Designing a minibinder against a Natrialbaceae TRAM domain protein

Our target is a TRAM domain-containing protein from the Natrialbaceae, a family of salt-loving archaea, and the sequence here may be just one domain of it.

The target: MTELTIPRDAGTEEASALVKEHVAVGDKVEIREADRTGGDDVAMTGEVTGIEPGYLELDGQSPKNGSPRYDEIRTVTRVDAETGGH

We start from a helical minibinder of 87 residues: SPPASYVAEYKKNMEPYAFEFAKGVGLDEELKKLYEEFLKEFDALVKELKESGGSEELYKKLEDLYFKYRNKIVSMILKARRELARQ

The site on the target spans strands and loops. One part holds A24, V25 and G26, and another runs from E47 to E57, mixing acidic side chains with nonpolar ones such as I51 and P53. The binder faces it with helices 1 and 3. Every structure, gain, loss and tie I describe is a computational estimate, not a measurement.

Each candidate is made from the best design so far, the reference, and compared with it. Substitutions are always in the binder, and the residues they contact are the target's.

1. We begin on helix 3 with V74→K + L78→K. Both original residues rest against the target's V25, and V74 also meets T49. The pair is predicted to be severely damaging, and no reliable bound arrangement emerges. Two charged side chains are probably a poor cover for a nonpolar patch, though we cannot divide the blame between them.

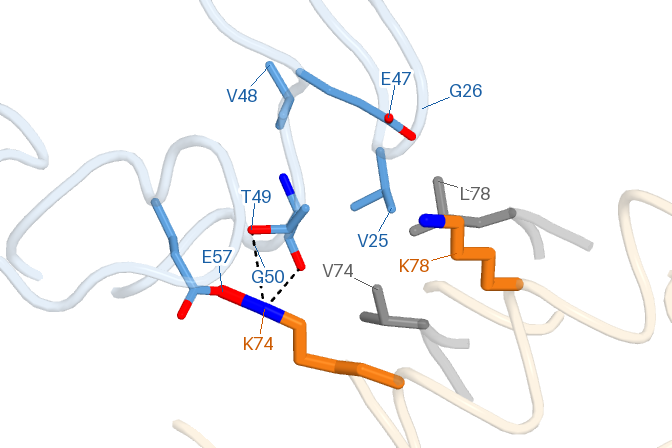
V74→K + L78→K near the target's V25, E47 and T49, with old side chains gray, new ones orange and target residues blue. Here and below, any dashes link polar atoms that lie close in one sampled model; the text goes by what most predictions agree on, which may be fewer bonds.

2. Next comes Y17→F + Y66→M. Both tyrosines hydrogen-bond to E52; Y17 also bonds to the backbone of I51 and lies against V25 and G50. The prediction is heavily damaging, with the binder's placement left uncertain. Neither replacement has a hydroxyl, so lost hydrogen bonds around E52 are a plausible cause.

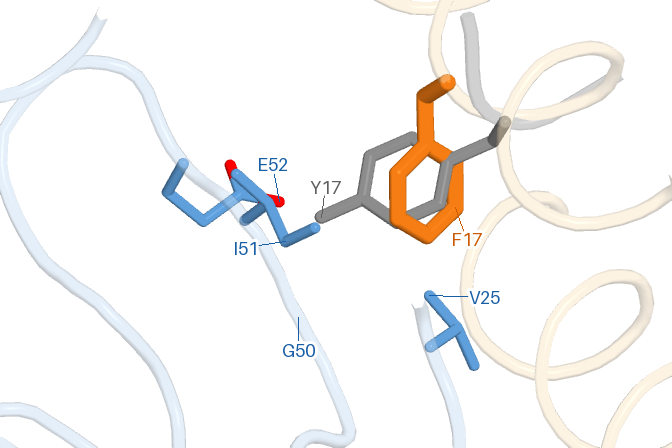
Y17→F among the target's V25, G50, I51 and E52, with the variant laid onto the earlier design's pose.

3. In F21→W + Y66→V, we replace a ring touching V25 and I51, along with a partner of E52. This is predicted to be very damaging. W21 keeps those contacts and adds A24, but V66 does not reach the target. The binder's L78 also leaves V25, and its R81 loses a salt bridge to D27. The missing tyrosine may matter, or the larger ring may shift the fit.

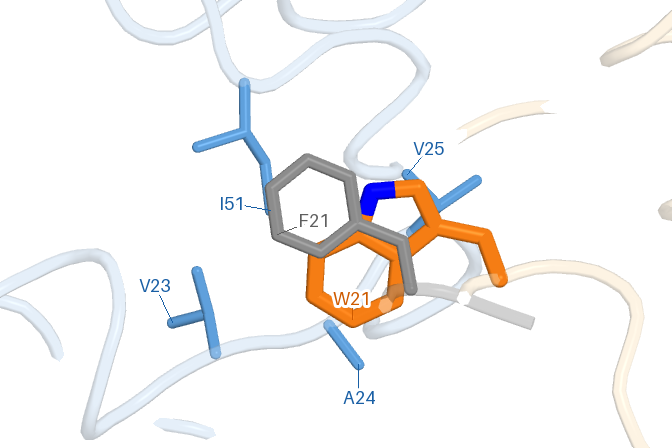
F21→W beside the target's V23, A24, V25 and I51.

4. Now take F67→Y + R70→Q. F67 only grazes E52 and Y55, while R70 forms salt bridges with E52 and E57. Together they are predicted to be damaging. Y67 just brushes Y55, and Q70 hydrogen-bonds to E52 and the backbone of T49. Neutral hydrogen bonds apparently do not replace a positive charge beside these glutamates.

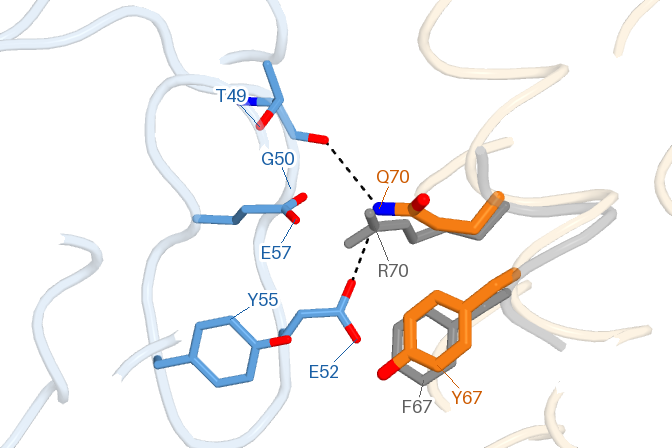
R70→Q + F67→Y, with the target's T49, G50, E52, Y55 and E57.

5. On helix 1 we try E9→Q + P16→A. E9 makes only glancing contact with P53, and P16 has no lasting partner. The combination is predicted to be advantageous and becomes the reference. Q9 settles against P53, while A16 stays off the target. The binder's Y17 gains packing with E52, and its F21 loses packing with V25. Removing a negative charge near an acidic site could help, as could freeing the helix of a proline.

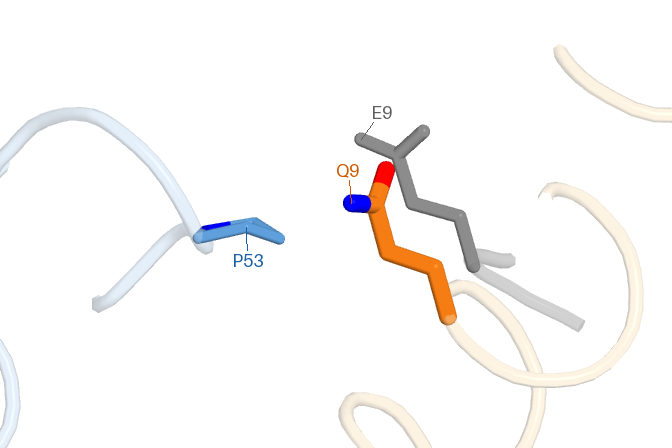
E9→Q next to the target's P53.

6. Consider N13→D + F67→T. In this reference, N13 hydrogen-bonds to the backbone of I51 and leans on P53, while F67 skims E52 and Y55. The predicted effect is strongly damaging. D13 hardly reaches P53, T67 loses touch, and the binder's Y17 and Y66 lose some packing, although F21 regains V25. A new negative charge near E52 is a likely culprit.

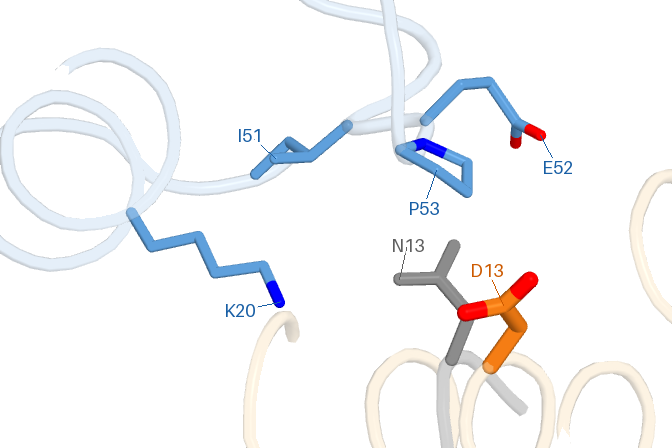
N13→D with the target's K20, I51, E52 and P53.

7. This candidate carries Y6→W + F21→E + R70→K. Y6 has no steady partner. F21 touches K20 and I51 and shares a backbone hydrogen bond with V25, and R70 pairs with E52 and E57. The trio is predicted to be advantageous, and we carry it all forward. W6 spreads over P53, G54 and Y55. E21 meets A24 and V25 and bonds to the V25 backbone, while K70 keeps the E57 salt bridge and bonds to the backbone of T49. The binder's F67 gains packing with E52, as N13 and Y17 give up some of theirs. The tryptophan's broad face is an appealing explanation, but no substitution is isolated here.

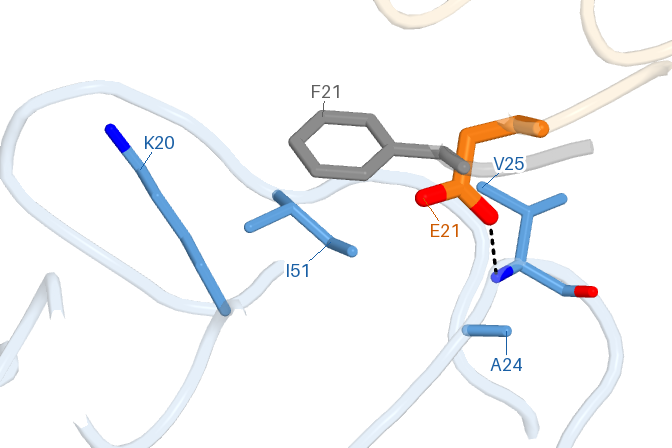
F21→E near the target's K20, A24, V25 and I51.

8. With D28→G + K60→E, we change two residues that have no stable contact with the target. The pair is predicted to be damaging. Neither replacement touches the target, yet the binder's W6 comes away from P53, G54 and Y55. Local contacts do not explain this; glycine may loosen helix 2, or the charge reversal may act indirectly.

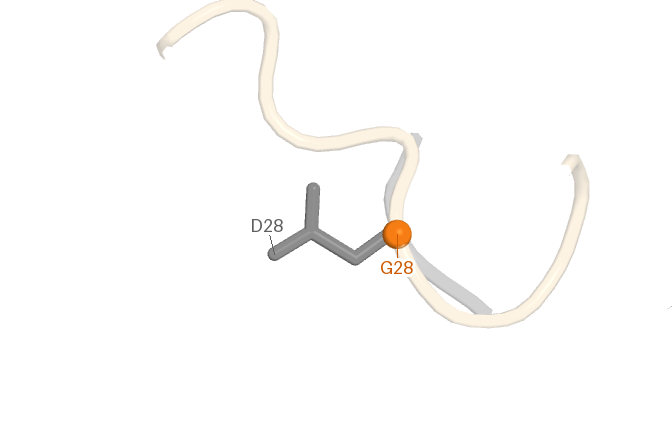
D28→G, with no target residue close enough to be drawn.

9. We turn to Q9→H + R81→D. Q9 lies against P53, and R81 hydrogen-bonds to the backbone of V25. A damaging effect is predicted. H9 holds on to P53, but D81 only skims V25 and G26. Aspartate is short and cannot donate a hydrogen bond as arginine does, which probably accounts for the loss.

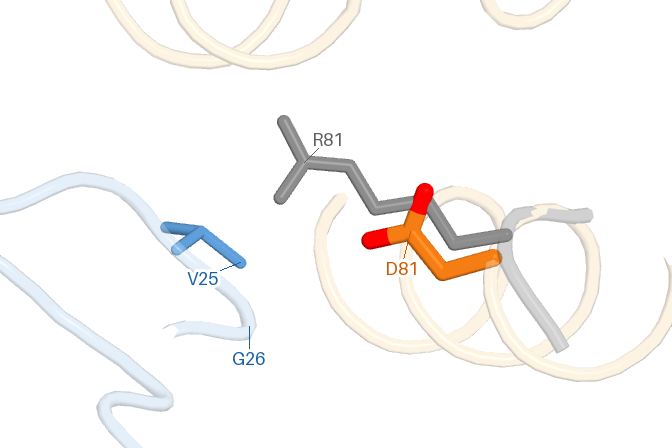
R81→D by the target's V25 and G26.

10. Next is Y17→R + F67→L + L78→V. Y17 touches V25 and G50 and bonds to I51 and E52; F67 contacts E52, and L78 contacts V25. The set is predicted to be deeply damaging, leaving no trustworthy model of the complex. Arginine may be unable to copy the tyrosine's blend of flat packing and hydrogen bonding, and the shorter valine may add to the trouble.

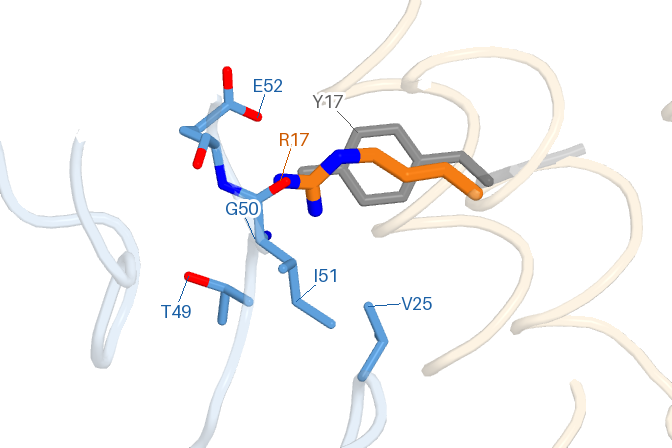
Y17→R among the target's V25, T49, G50, I51 and E52, with the variant laid onto the earlier design's pose.

11. Here we have E21→Y + Y66→I + L78→F. E21 engages A24 and V25, Y66 bonds to E52, and L78 sits on V25. This is predicted to be highly damaging. Y21 touches V25 and I51, and F78 reaches V25, G26, E47 and T49. However, I66 makes no lasting contact, and the binder's W6 leaves its loop. Extra aromatic packing seemingly cannot offset the lost hydrogen bonds, and may itself displace the binder.

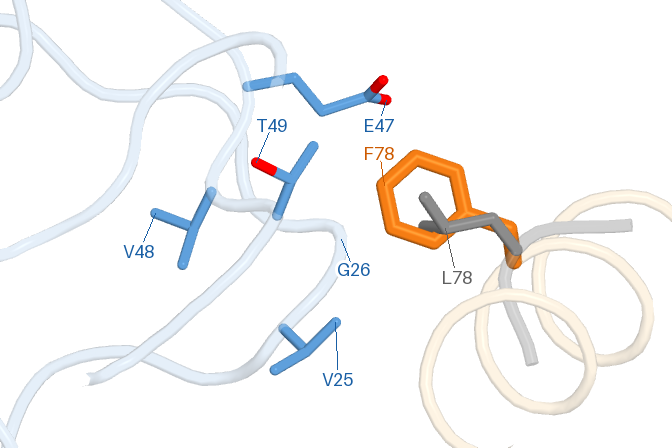
L78→F with the target's V25, G26, E47, V48 and T49.

12. In Q9→V + Y17→R + R81→I, we alter a contact with P53, the tyrosine linking V25 to E52, and a bond to the V25 backbone. The outcome is predicted to be severely damaging, with no dependable docking. As in candidates 2 and 10, replacing Y17 coincides with losing the pose, which points to that tyrosine without proving the case.

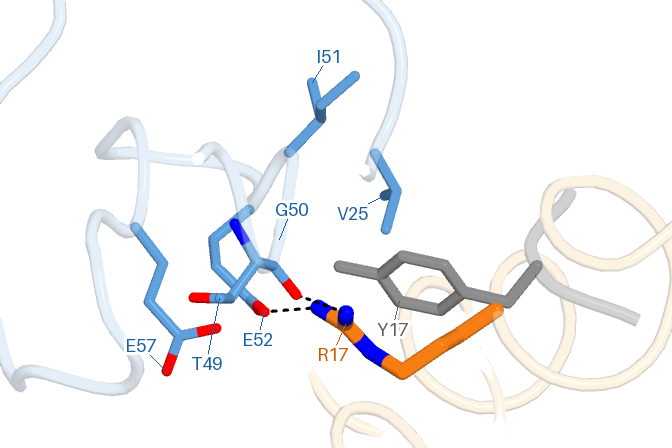
Y17→R near the target's V25, T49, G50, I51, E52 and E57.

13. We move to N13→D + R82→E. N13 bonds to the backbone of I51, and R82 has no steady partner in this reference. These are predicted to be very damaging. D13 touches P53 but puts its charge close to E52, E82 stays out of contact, and the binder's W6 loses its hold. Repulsion from E52 would fit both candidates carrying D13.

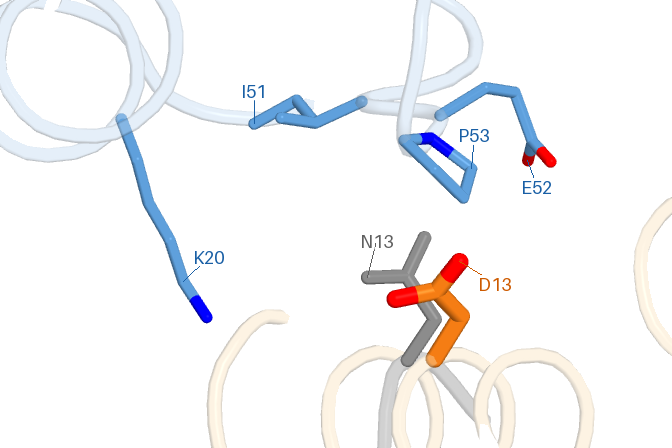
N13→D beside the target's K20, I51, E52 and P53.

14. What about N13→Y + L78→W, replacing the bond to I51 and a contact with V25? The prediction is strongly damaging. Y13 lies against E52 and P53, while W78 finds no stable partner. On the binder, Y17 gains packing with E52 and F67 loses it. Either new ring may be too bulky for its place.

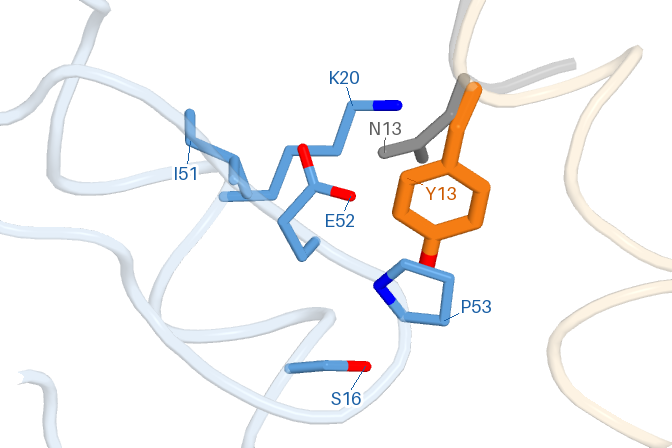
N13→Y with the target's S16, K20, I51, E52 and P53.

15. Now we test Y66→I + F67→I. Both rings rest on E52, and Y66 also hydrogen-bonds to it. The change is predicted to be damaging. Neither isoleucine keeps contact, and the binder's W6 slips off its loop, although N13 picks up P53. These shorter, nonpolar side chains presumably leave E52 less well supported.

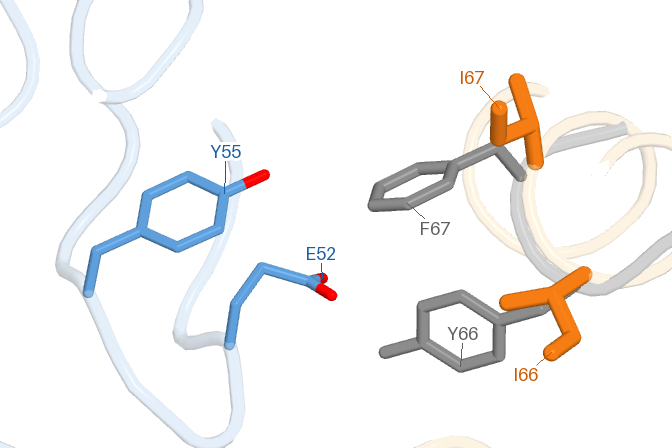
F67→I + Y66→I near the target's E52 and Y55.

16. In N13→V + R81→K, both original residues hydrogen-bond to the target's backbone, at I51 and V25 respectively. The pair is predicted to be advantageous and becomes our reference. K81 preserves its bond, while V13 trades the I51 bond for packing against P53. That bond therefore looks dispensable, and a compact, uncharged side chain may suit position 13, though lysine could share the credit.

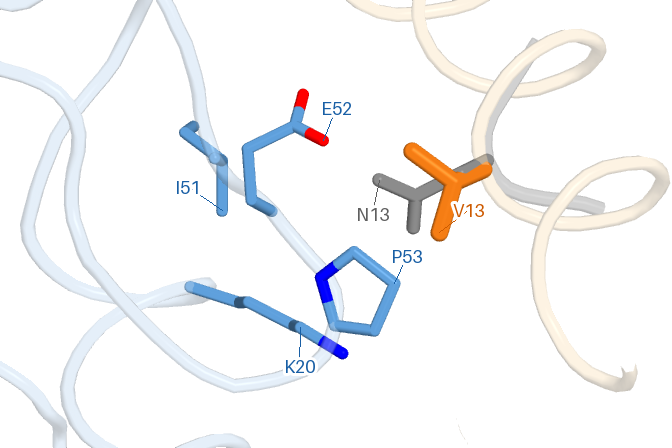
N13→V next to the target's K20, I51, E52 and P53.

17. Then comes Q9→R + F67→L. Q9 rests on P53, and F67 now only brushes E52 and Y55. This is predicted to be tolerated, about level with the reference, which we keep. R9 still meets P53, and L67 has no steady contact. Both positions appear to allow some variety, hinting that leucine at 67 was not the main problem in candidate 10.

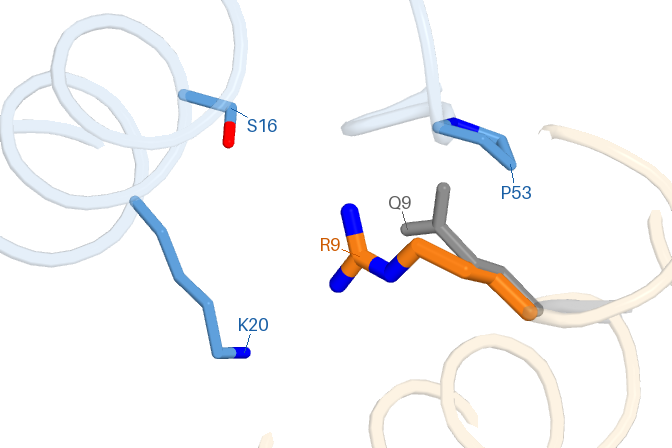
Q9→R with the target's S16, K20 and P53.

18. Consider Y10→F + E21→D. Y10 touches P53, while E21 contacts A24 and V25 and bonds to the V25 backbone. The pair is predicted to be damaging. F10 loses P53, and D21 keeps its V25 interactions but no longer meets A24. Each side chain is slightly smaller than before, so reduced reach may be the cause.

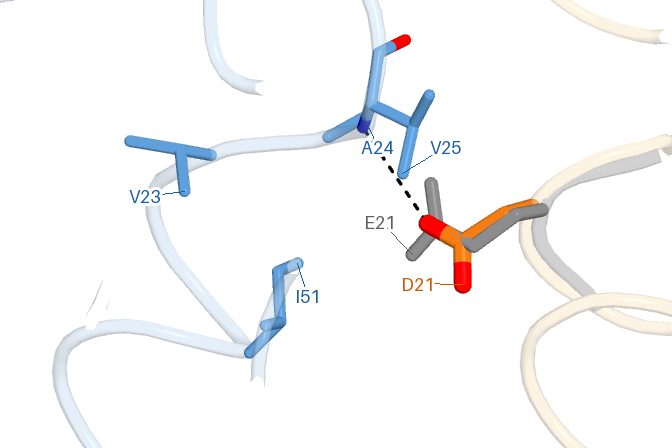
E21→D near the target's V23, A24, V25 and I51.

The best design is candidate 16, which carries Y6→W + E9→Q + N13→V + P16→A + F21→E + R70→K + R81→K. It is predicted to be far better than the start, and its interface is modelled with confidence.

Its sequence: SPPASWVAQYKKVMEAYAFEEAKGVGLDEELKKLYEEFLKEFDALVKELKESGGSEELYKKLEDLYFKYKNKIVSMILKAKRELARQ

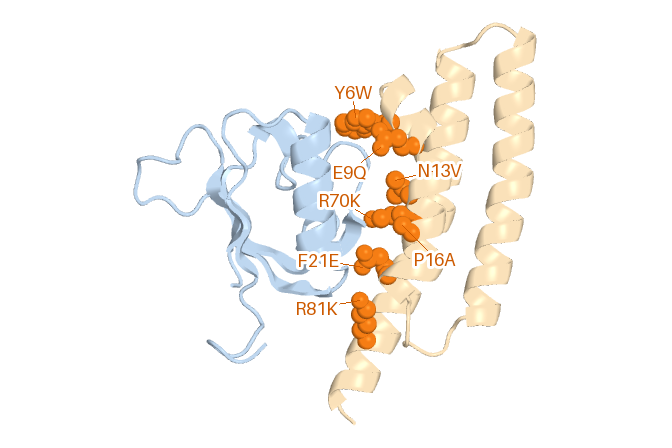
The whole final complex, with the target pale blue, the binder pale orange and side chains that differ from the start as orange spheres.

So what does this target want? Substitutions always came in groups, so claims about single positions are inferences. At the center, the predictions favor tyrosines at binder positions 17 and 66, both hydrogen-bonding to the target's E52, with Y17 also spanning V25, G50 and the I51 backbone. Every candidate replacing either is predicted to be damaging.

Around the target's P53, they favor a broad ring at binder position 6, tyrosine at 10 and a compact, uncharged residue at 13, while glutamine or arginine serves at 9. Near the target's V25 and T49, they favor moderately sized nonpolar residues, the binder's V74 and L78, with E21 and K81 bonding to the V25 backbone. Positive charges complete the interface, the binder's K70 pairing with E57 and its R82 with E47.

The predictions argue against aspartate at binder positions 13 and 81, lysines at 74 and 78 together, large rings at 78, and removing the charge at 70. They also favor caution away from the interface, where substitutions can coincide with the loss of distant contacts.